# A minibinder along the edge of an FMN-binding protein

The surface covered by this binder is an exposed β-strand, with a helix on one side and loops near the N-terminus on the other. It belongs to an FMN-binding protein from Eubacteriales, possibly a single domain of a larger chain. All structures and binding effects described here were computed, and none was measured.

Target sequence: MRGAYSIVKVEIKDGKIAQAEFLQYNADGTLKDENYGKESGDENYQKAQNALKSSEQYTKKLVETQNVDKVDAVSGATSSWNQFKEAAKNALAKAKK

Starting binder, 70 residues: SESETRIFLVFNFEDENGERKAVEFKFTDRKLAELYIENQPRISELLQESADESEEEISRKVYELLERLQ

Modelled complex:
Amino acid sequence: MRGAYSIVKVEIKDGKIAQAEFLQYNADGTLKDENYGKESGDENYQKAQNALKSSEQYTKKLVETQNVDKVDAVSGATSSWNQFKEAAKNALAKAKK
Amino acid sequence: SESETRIFLVFNFEDENGERKAVEFKFTDRKLAELYIENQPRISELLQESADESEEEISRKVYELLERLQ
């Protein structure tokens, strides 16, 4: 059974993080959008939308700081932060080799 | 100075047991990384169908698919 998934892209150029993306997909392969979380009630919908929007902050902070440990979780977005952080750490570890 | 570009893609999903899994790929050809992203869900379906295979087999299948899509 296939569910929702995400892709973290980290581009390394000249030993530095040049660009990063965090793409969050519905199970059907479409990107999560303004409908994400709508069926979960108003409070949960707001939390889902805030978490989705915060992913843009994670990639920006990674590029700015060059250090995944300096990218802090956004309140209410801990699950997406964990996915992003682990993916970024793994990519950076492999880039050093 | 070396100007090598390395692009890492990490696919994160939840397997049939509810456990978080990640599959990692390295590209030096930006076009292949772009095709990877542009061809969802086909790539994600291949990865999830192959989740129990070795990293080498998964990489080979993904790379071969991307080459055909160019």

The binder's first strand paired with the target's through backbone hydrogen bonds, from binder Arg6, Phe8, Val10 and Asn12 to target Ile12, Val10, Val8 and Ser6, respectively. Its second strand lay by the target helix, and its first helix crossed target Ile7 and Tyr5. Each mutant was compared with the template, the best design up to that point. Substitutions always refer to the binder.

## The ends of the paired strand

The first mutant had glutamine in place of Glu2, which had no stable contact, and aspartate in place of Glu4, which grazed target Ile12, Lys13 and Asp14. Predicted binding was essentially unchanged. Asp4 made a backbone hydrogen bond with target Asp14, perhaps too peripheral to matter.

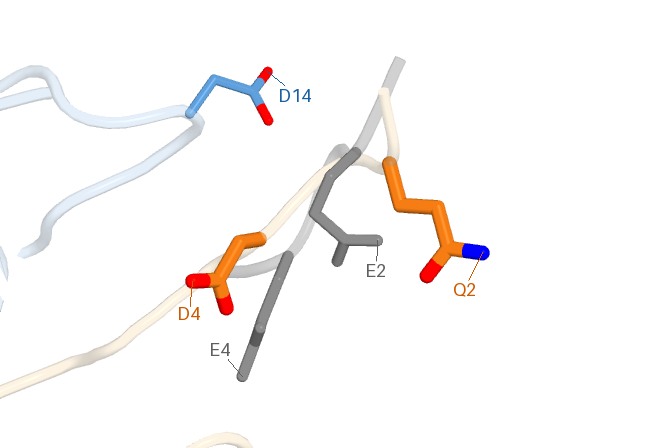
Aspartate for Glu4 and glutamine for Glu2 near target Asp14, with old side chains gray, new ones orange and target residues blue. Only one of the repeated predictions is pictured each time, with dashes for its possible hydrogen bonds; some don't hold up in repeat predictions, and the text doesn't count them.

Next came histidine in place of Asn12, which hydrogen-bonded to target Ser6, and serine in place of Arg20, which brushed target Ser79 and Gln83. The calculation had no real preference. His12 kept the backbone pairing and traded the side-chain bond for packing on target Val8 and Gln83, apparently an even exchange. Ser20 made no lasting contact.

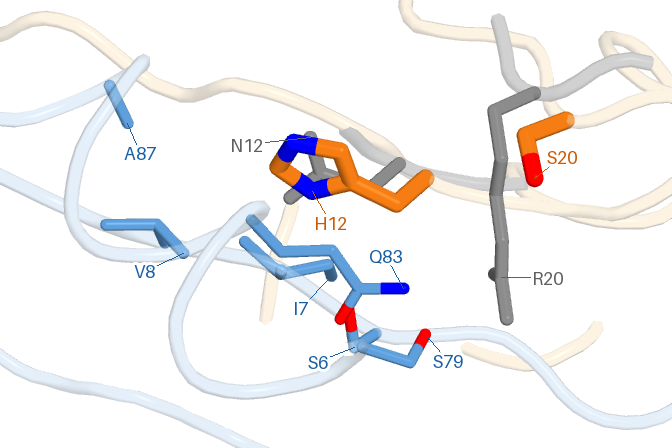
Histidine for Asn12 and serine for Arg20, with target Ser6, Val8, Ser79 and Gln83.

Another mutant combined tryptophan in place of Thr5, histidine in place of Pro41 and aspartate in place of Glu55. The old residues lay against target Glu11, against Gly29 and marginally near Lys94, respectively. Affinity was expected to stay about the same. Trp5 extended to target Lys13 and Ala18, His41 added Asp28, and Asp55 had no steady partner. Covering more surface was not enough here.

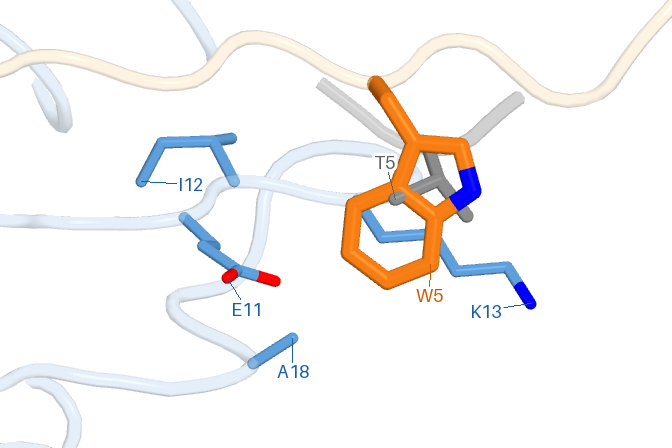
Tryptophan for Thr5, with target Glu11, Lys13 and Ala18.

## The middle of the paired strand

Valine in place of Ile7, which packed on target Lys9 and Glu11, came with methionine in place of Phe11, which rested on target Tyr5. The pair was predicted to weaken binding. Val7 kept the same partners and Met11 added target Ile7, but binder Arg6 lost its hydrogen bond to the backbone of target Lys94. The shorter valine may have packed less snugly, though its effect was not isolated.

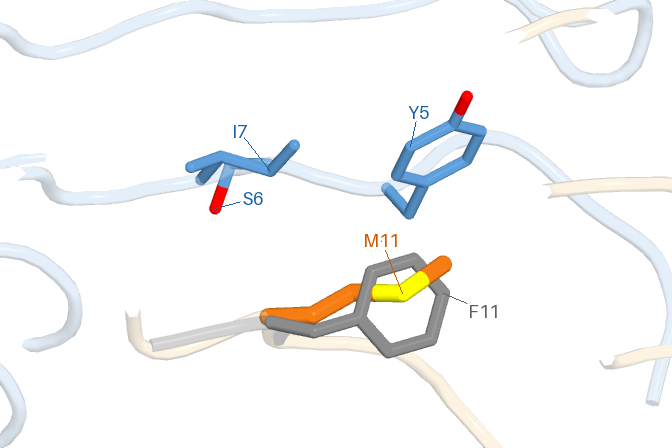
Methionine for Phe11, with target Tyr5, Ser6 and Ile7.

Glutamine in place of Ile7 was then paired with leucine in place of Phe8, whose ring lay among target Ile12, Ala91, Lys94 and Ala95. The calculation disfavored this mutant. Gln7 hydrogen-bonded to target Glu11 but left Lys9, while Leu8 reached only Ile12 and Ala91. Leucine probably underfilled the hydrophobic groove between the target's strand and helix.

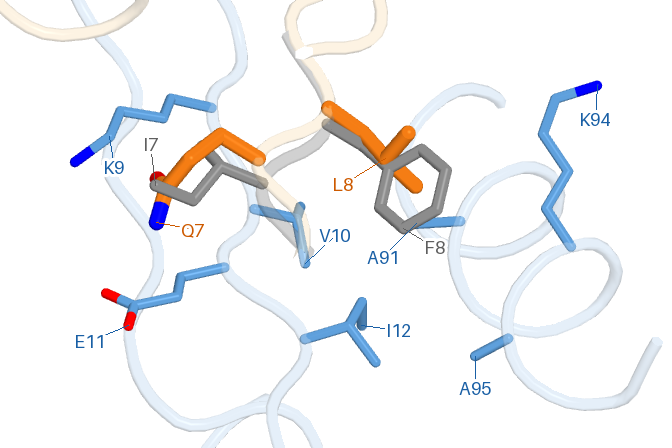
Leucine for Phe8 and glutamine for Ile7, with target Lys9, Glu11, Ile12, Ala91, Lys94 and Ala95.

Arginine in place of Phe8, in that same groove, was tested with tyrosine in place of the unengaged Glu2 and tryptophan in place of Phe11, the neighbor of target Tyr5. This mutant was predicted to bind worse. Arg8 kept its backbone pairing but packed only on target Ala91. Trp11 added target Met1, and Tyr2 stayed free. A charged side chain in a greasy groove was the likeliest liability.

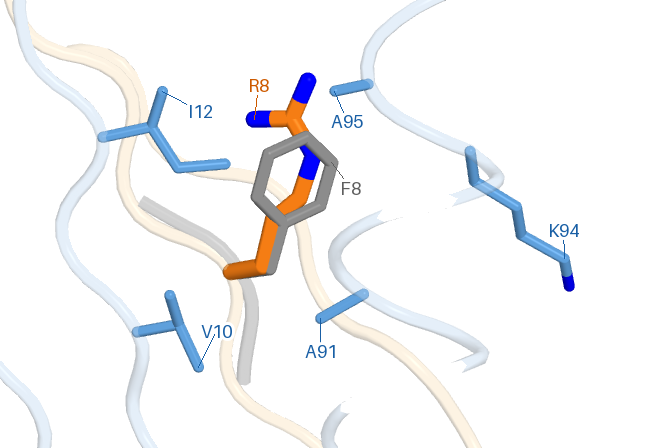
Arginine for Phe8, with target Ile12, Ala91, Lys94 and Ala95.

Methionine in place of Phe11, over target Tyr5, returned alongside tyrosine in place of Asn12, the partner of target Ser6. The prediction hardly moved. Met11 touched target Met1, Tyr5 and Ile7. Tyr12 lost the side-chain bond to Ser6, but packed on target Val8, Gln83 and Ala87 and hydrogen-bonded to the Gln83 backbone. With methionine tolerated here, suspicion for the earlier loss fell more on binder Val7.

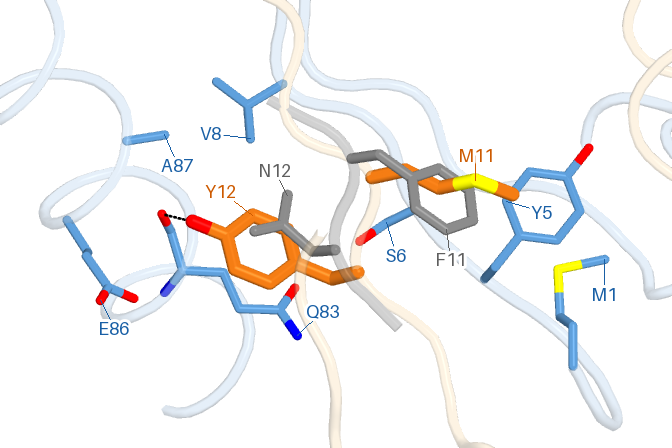
Tyrosine for Asn12 and methionine for Phe11, with target Met1, Tyr5, Ser6, Val8, Gln83 and Ala87.

Asparagine in place of Leu9 and histidine in place of Arg30 altered, respectively, a contact with target Lys9 and a salt bridge to target Glu11. Together they were expected to reduce affinity. The binder slid along the strand, so that its Arg6 paired with target Val10 instead of Ile12. Asn9 now lay on target Ile7, and His30 only grazed Lys9. One or both original side chains probably helped hold the strands in register.

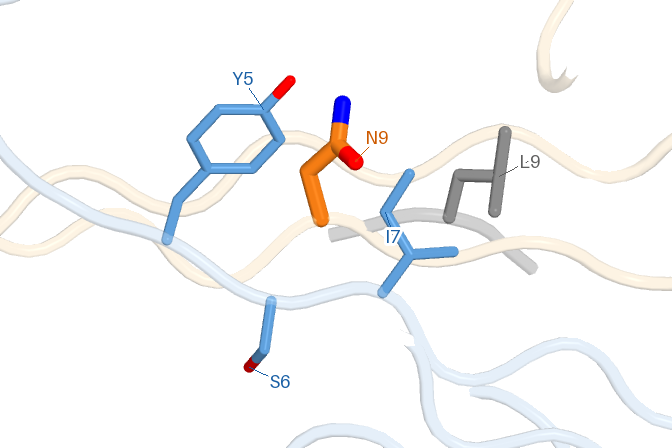
Asparagine for Leu9 near target Tyr5, Ser6 and Ile7, with the old binder laid onto the new pose.

## Around target Tyr5 and the target helix

One mutant carried glutamine in place of Phe11, serine in place of Gln40 and methionine in place of Pro41. Phe11 had packed on target Tyr5, Gln40 had hydrogen-bonded to Tyr5 and touched Ile7 and Tyr25, and Pro41 had met Gly29. The combination was predicted to boost binding and became the template. Gln11 lay on target Tyr5 and Ile7, and Ser40 both hydrogen-bonded to and packed on Tyr5. Met41 covered target Asp28 and Gly29, and its backbone hydrogen-bonded to Tyr5. The trio may have seated the tyrosine better, but no single substitution could be credited.

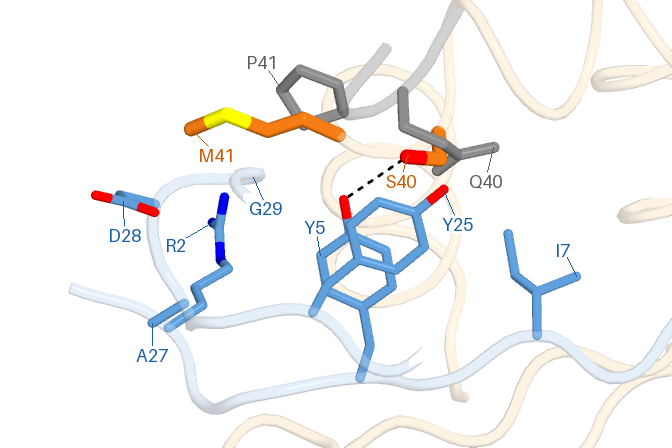
Serine for Gln40 and methionine for Pro41, with target Tyr5, Ile7, Tyr25, Asp28 and Gly29.

On this template, proline in place of Glu24 removed a salt bridge to target Lys94, and leucine in place of Ser44 changed a residue resting on target Tyr5. The calculation favored the pair, and both were carried forward. Pro24 packed on target Asn90 and Lys94, Leu44 on target Arg2 and Tyr5, and binder Val10 gained target Ala91. Added nonpolar packing plausibly outweighed the lost charge pair.

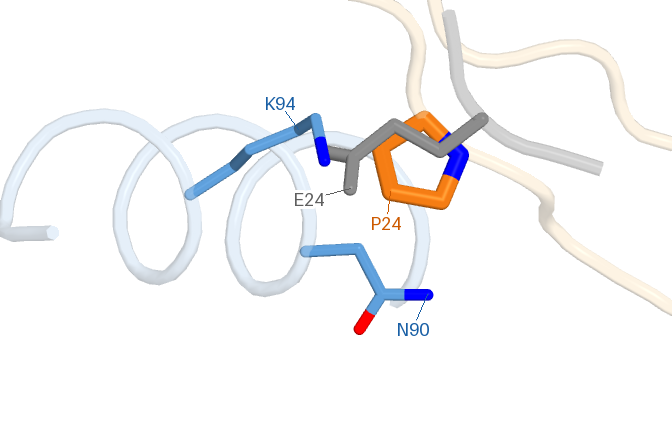
Proline for Glu24, with target Asn90 and Lys94.

Valine in place of Ala22, threonine in place of Ile37 and phenylalanine in place of Leu44 followed. Ala22 had sat against target Glu86 with a backbone hydrogen bond to Asn90, Ile37 against target Leu23, and Leu44 against target Arg2 and Tyr5. Predicted binding was greatly diminished. Val22 packed on Glu86 and Asn90 without the hydrogen bond, Thr37 stayed on Leu23, and Phe44 traded Arg2 for Gly3. Binder Gln11 also left target Tyr5. Extra bulk at 22 or 44 may have disturbed the fit, and threonine offered leucine a less hydrophobic partner.

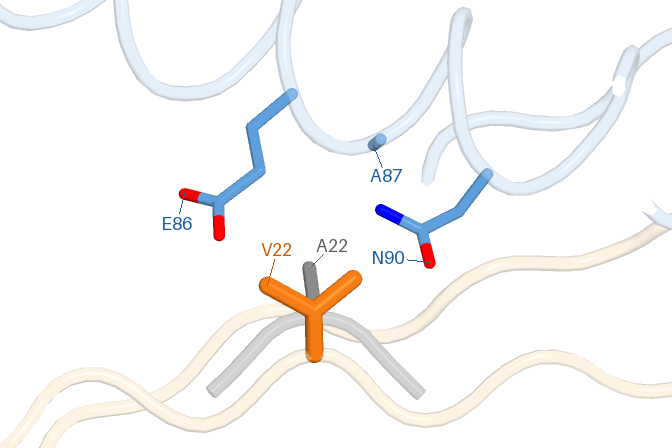
Valine for Ala22, with target Glu86, Ala87 and Asn90.

Histidine in place of Asn12, at target Ser6, was revisited with threonine in place of Leu44, at target Arg2 and Tyr5. The result was predicted to bind worse. His12 touched target Gln83 and hydrogen-bonded to Glu86, while Thr44 met target Met1 and Tyr5 but not Arg2. Since histidine had been tolerated on the starting design, losing the leucine was the more probable cause.

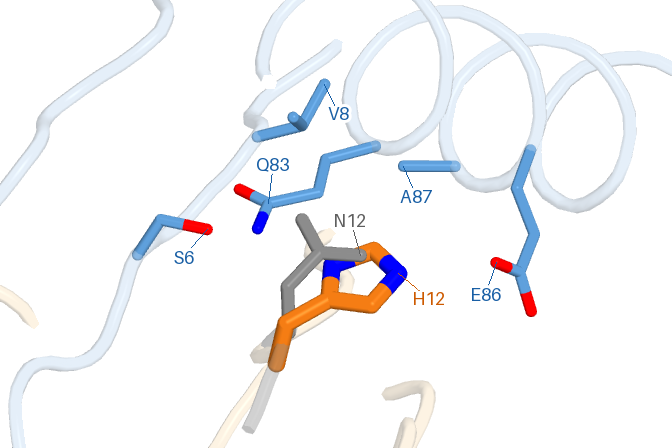
Histidine for Asn12, with target Ser6, Gln83 and Glu86.

## The rim of the interface

Glutamate in place of Thr5, which lay on target Glu11, accompanied leucine in place of Glu16, which skimmed target Met1. No appreciable change in affinity was expected. Glu5 packed on target Lys13 but sat near the like charge of Glu11, effects that may have cancelled. Leu16 found no steady partner.

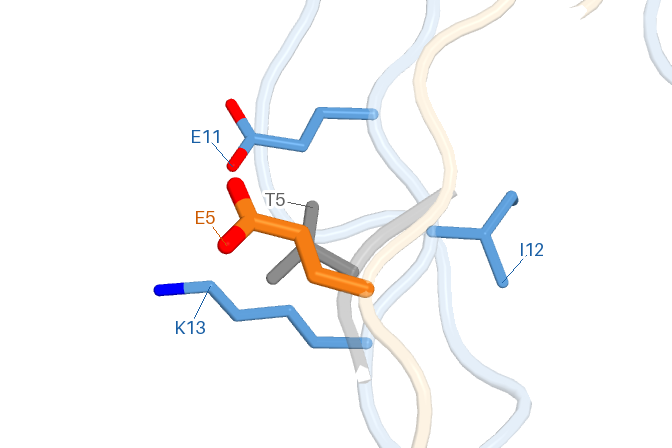
Glutamate for Thr5, with target Glu11, Ile12 and Lys13.

Glutamine in place of Asn12, bonded to target Ser6, was combined with glutamate in place of Lys26, which packed on target Lys94. The calculation rated this level with the template. Gln12 kept the strand pairing and hydrogen-bonded to target Glu86 and the Gln83 backbone, while binder Ala22 and Pro24 lost their hold on target Asn90. Glu26 still lay on Lys94 without a salt bridge, so charge seemed to matter little there.

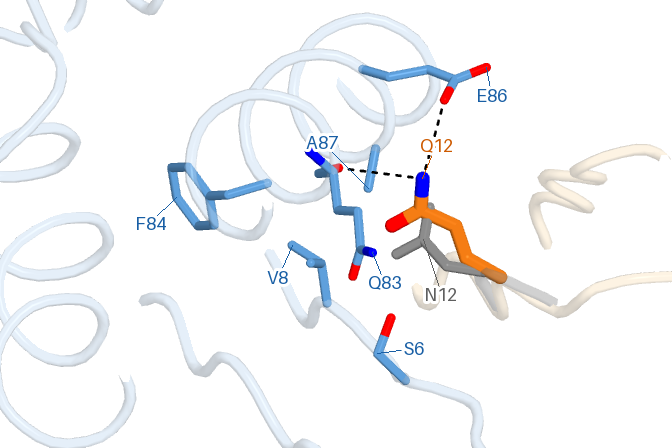
Glutamine for Asn12, with target Ser6, Gln83, Glu86 and Ala87.

Leucine in place of Lys26, beside target Lys94, came with glycine in place of Met41, which in this template packed on target Arg2 and Asp28. These substitutions were predicted to diminish binding. Leu26 lost contact, and Gly41 retained only the backbone hydrogen bond to target Tyr5. Either loss of packing could have been responsible, and glycine may also have loosened the binder's helix.

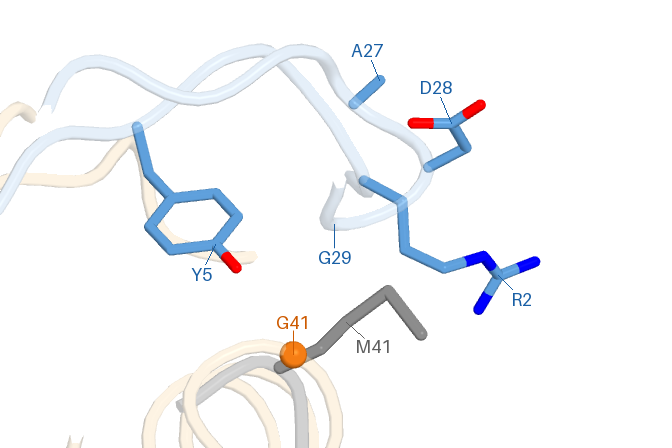
Glycine for Met41, with target Arg2, Tyr5, Asp28 and Gly29.

Lysine in place of Glu14 and glutamine in place of Glu16 changed residues that only brushed target Met1. Binding was predicted to be much as before. Gln16 settled against Met1 and Lys14 stayed marginal, suggesting that this corner contributed little.

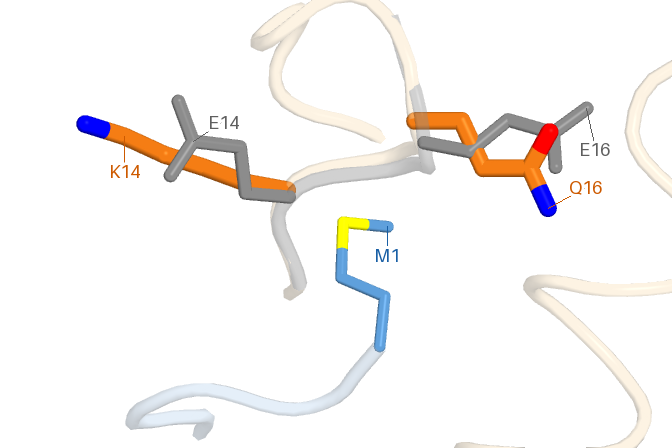
Glutamine for Glu16 and lysine for Glu14, with target Met1.

## Across the paired strand

Arginine in place of the contact-free Glu2 was joined by lysine in place of Arg30, which formed a salt bridge with target Glu11 close to the like-charged Lys9. This was expected to reduce affinity. Lys30 kept the salt bridge and binder Arg2 touched nothing steadily, although binder Ala22 and Pro24 lost target Asn90. The contacts at the substituted positions did not explain the result.

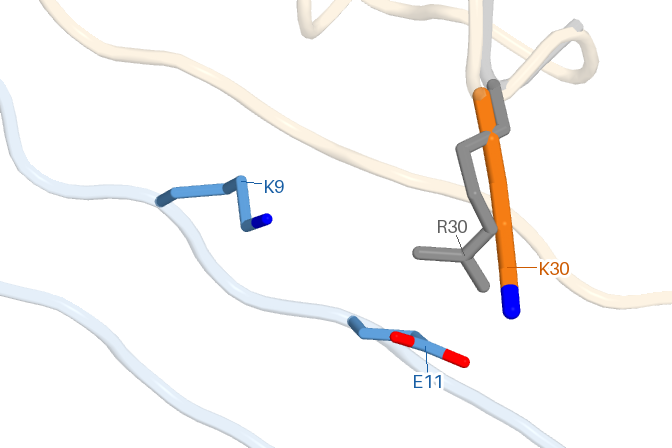
Lysine for Arg30, with target Lys9 and Glu11.

Glutamine in place of Phe8, tyrosine in place of Leu9 and isoleucine in place of Val10 altered consecutive strand residues. Phe8 had filled the groove, Leu9 had covered target Ile7 and Lys9, and Val10 had touched target Ala87 and Ala91. The calculation strongly disfavored this mutant. Backbone pairing survived and Tyr9 kept the same partners, but Gln8 exchanged its packing for a hydrogen bond to target Asn90, and Ile10 lost Ala91. Emptying the groove was probably the main cost.

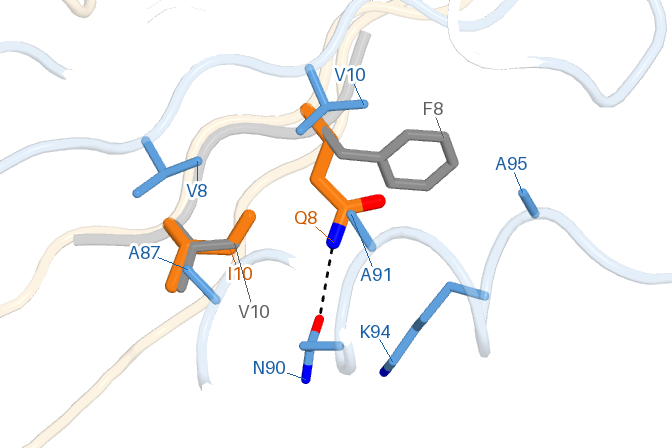
Glutamine for Phe8 and isoleucine for Val10, with target Val8, Val10, Ala87, Asn90, Ala91, Lys94 and Ala95.

## What this surface asks of a binder

The best design carried Gln11, Pro24, Ser40, Met41 and Leu44. It was predicted to bind far better than the starting design, with a confidently modelled interface.

Final sequence: SESETRIFLVQNFEDENGERKAVPFKFTDRKLAELYIENSMRILELLQESADESEEEISRKVYELLERLQ

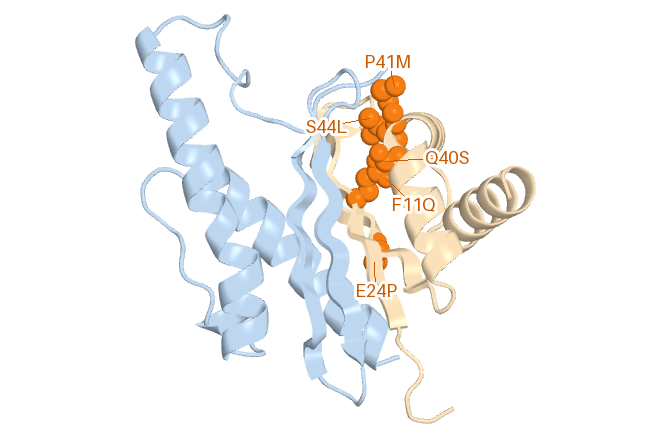
The final complex, with the target pale blue, the binder pale orange and side chains that differ from the start as orange spheres.

The predictions favored a binder strand paired in register through positions 6, 8, 10 and 12, with phenylalanine at 8 in the groove beside target Ile12, Ala91 and Ala95. They favored keeping the aliphatic Ile7, Leu9 and Val10, along with Arg30 opposite target Glu11. Against the target helix they preferred compact residues, Ala22 and Pro24. Around target Tyr5 they preferred polar Gln11 and Ser40 together with nonpolar Met41 and Leu44.

Mutants with a smaller or polar residue at 8, a replacement at 7, 9 or 30, glycine at 41, or threonine or phenylalanine in place of Leu44 were all disfavored. Substitutions always came in groups, so these individual preferences remain inferences. Binder position 12 and the rim positions 4, 5, 14 and 16 tolerated change, but extra contacts there brought no predicted gain.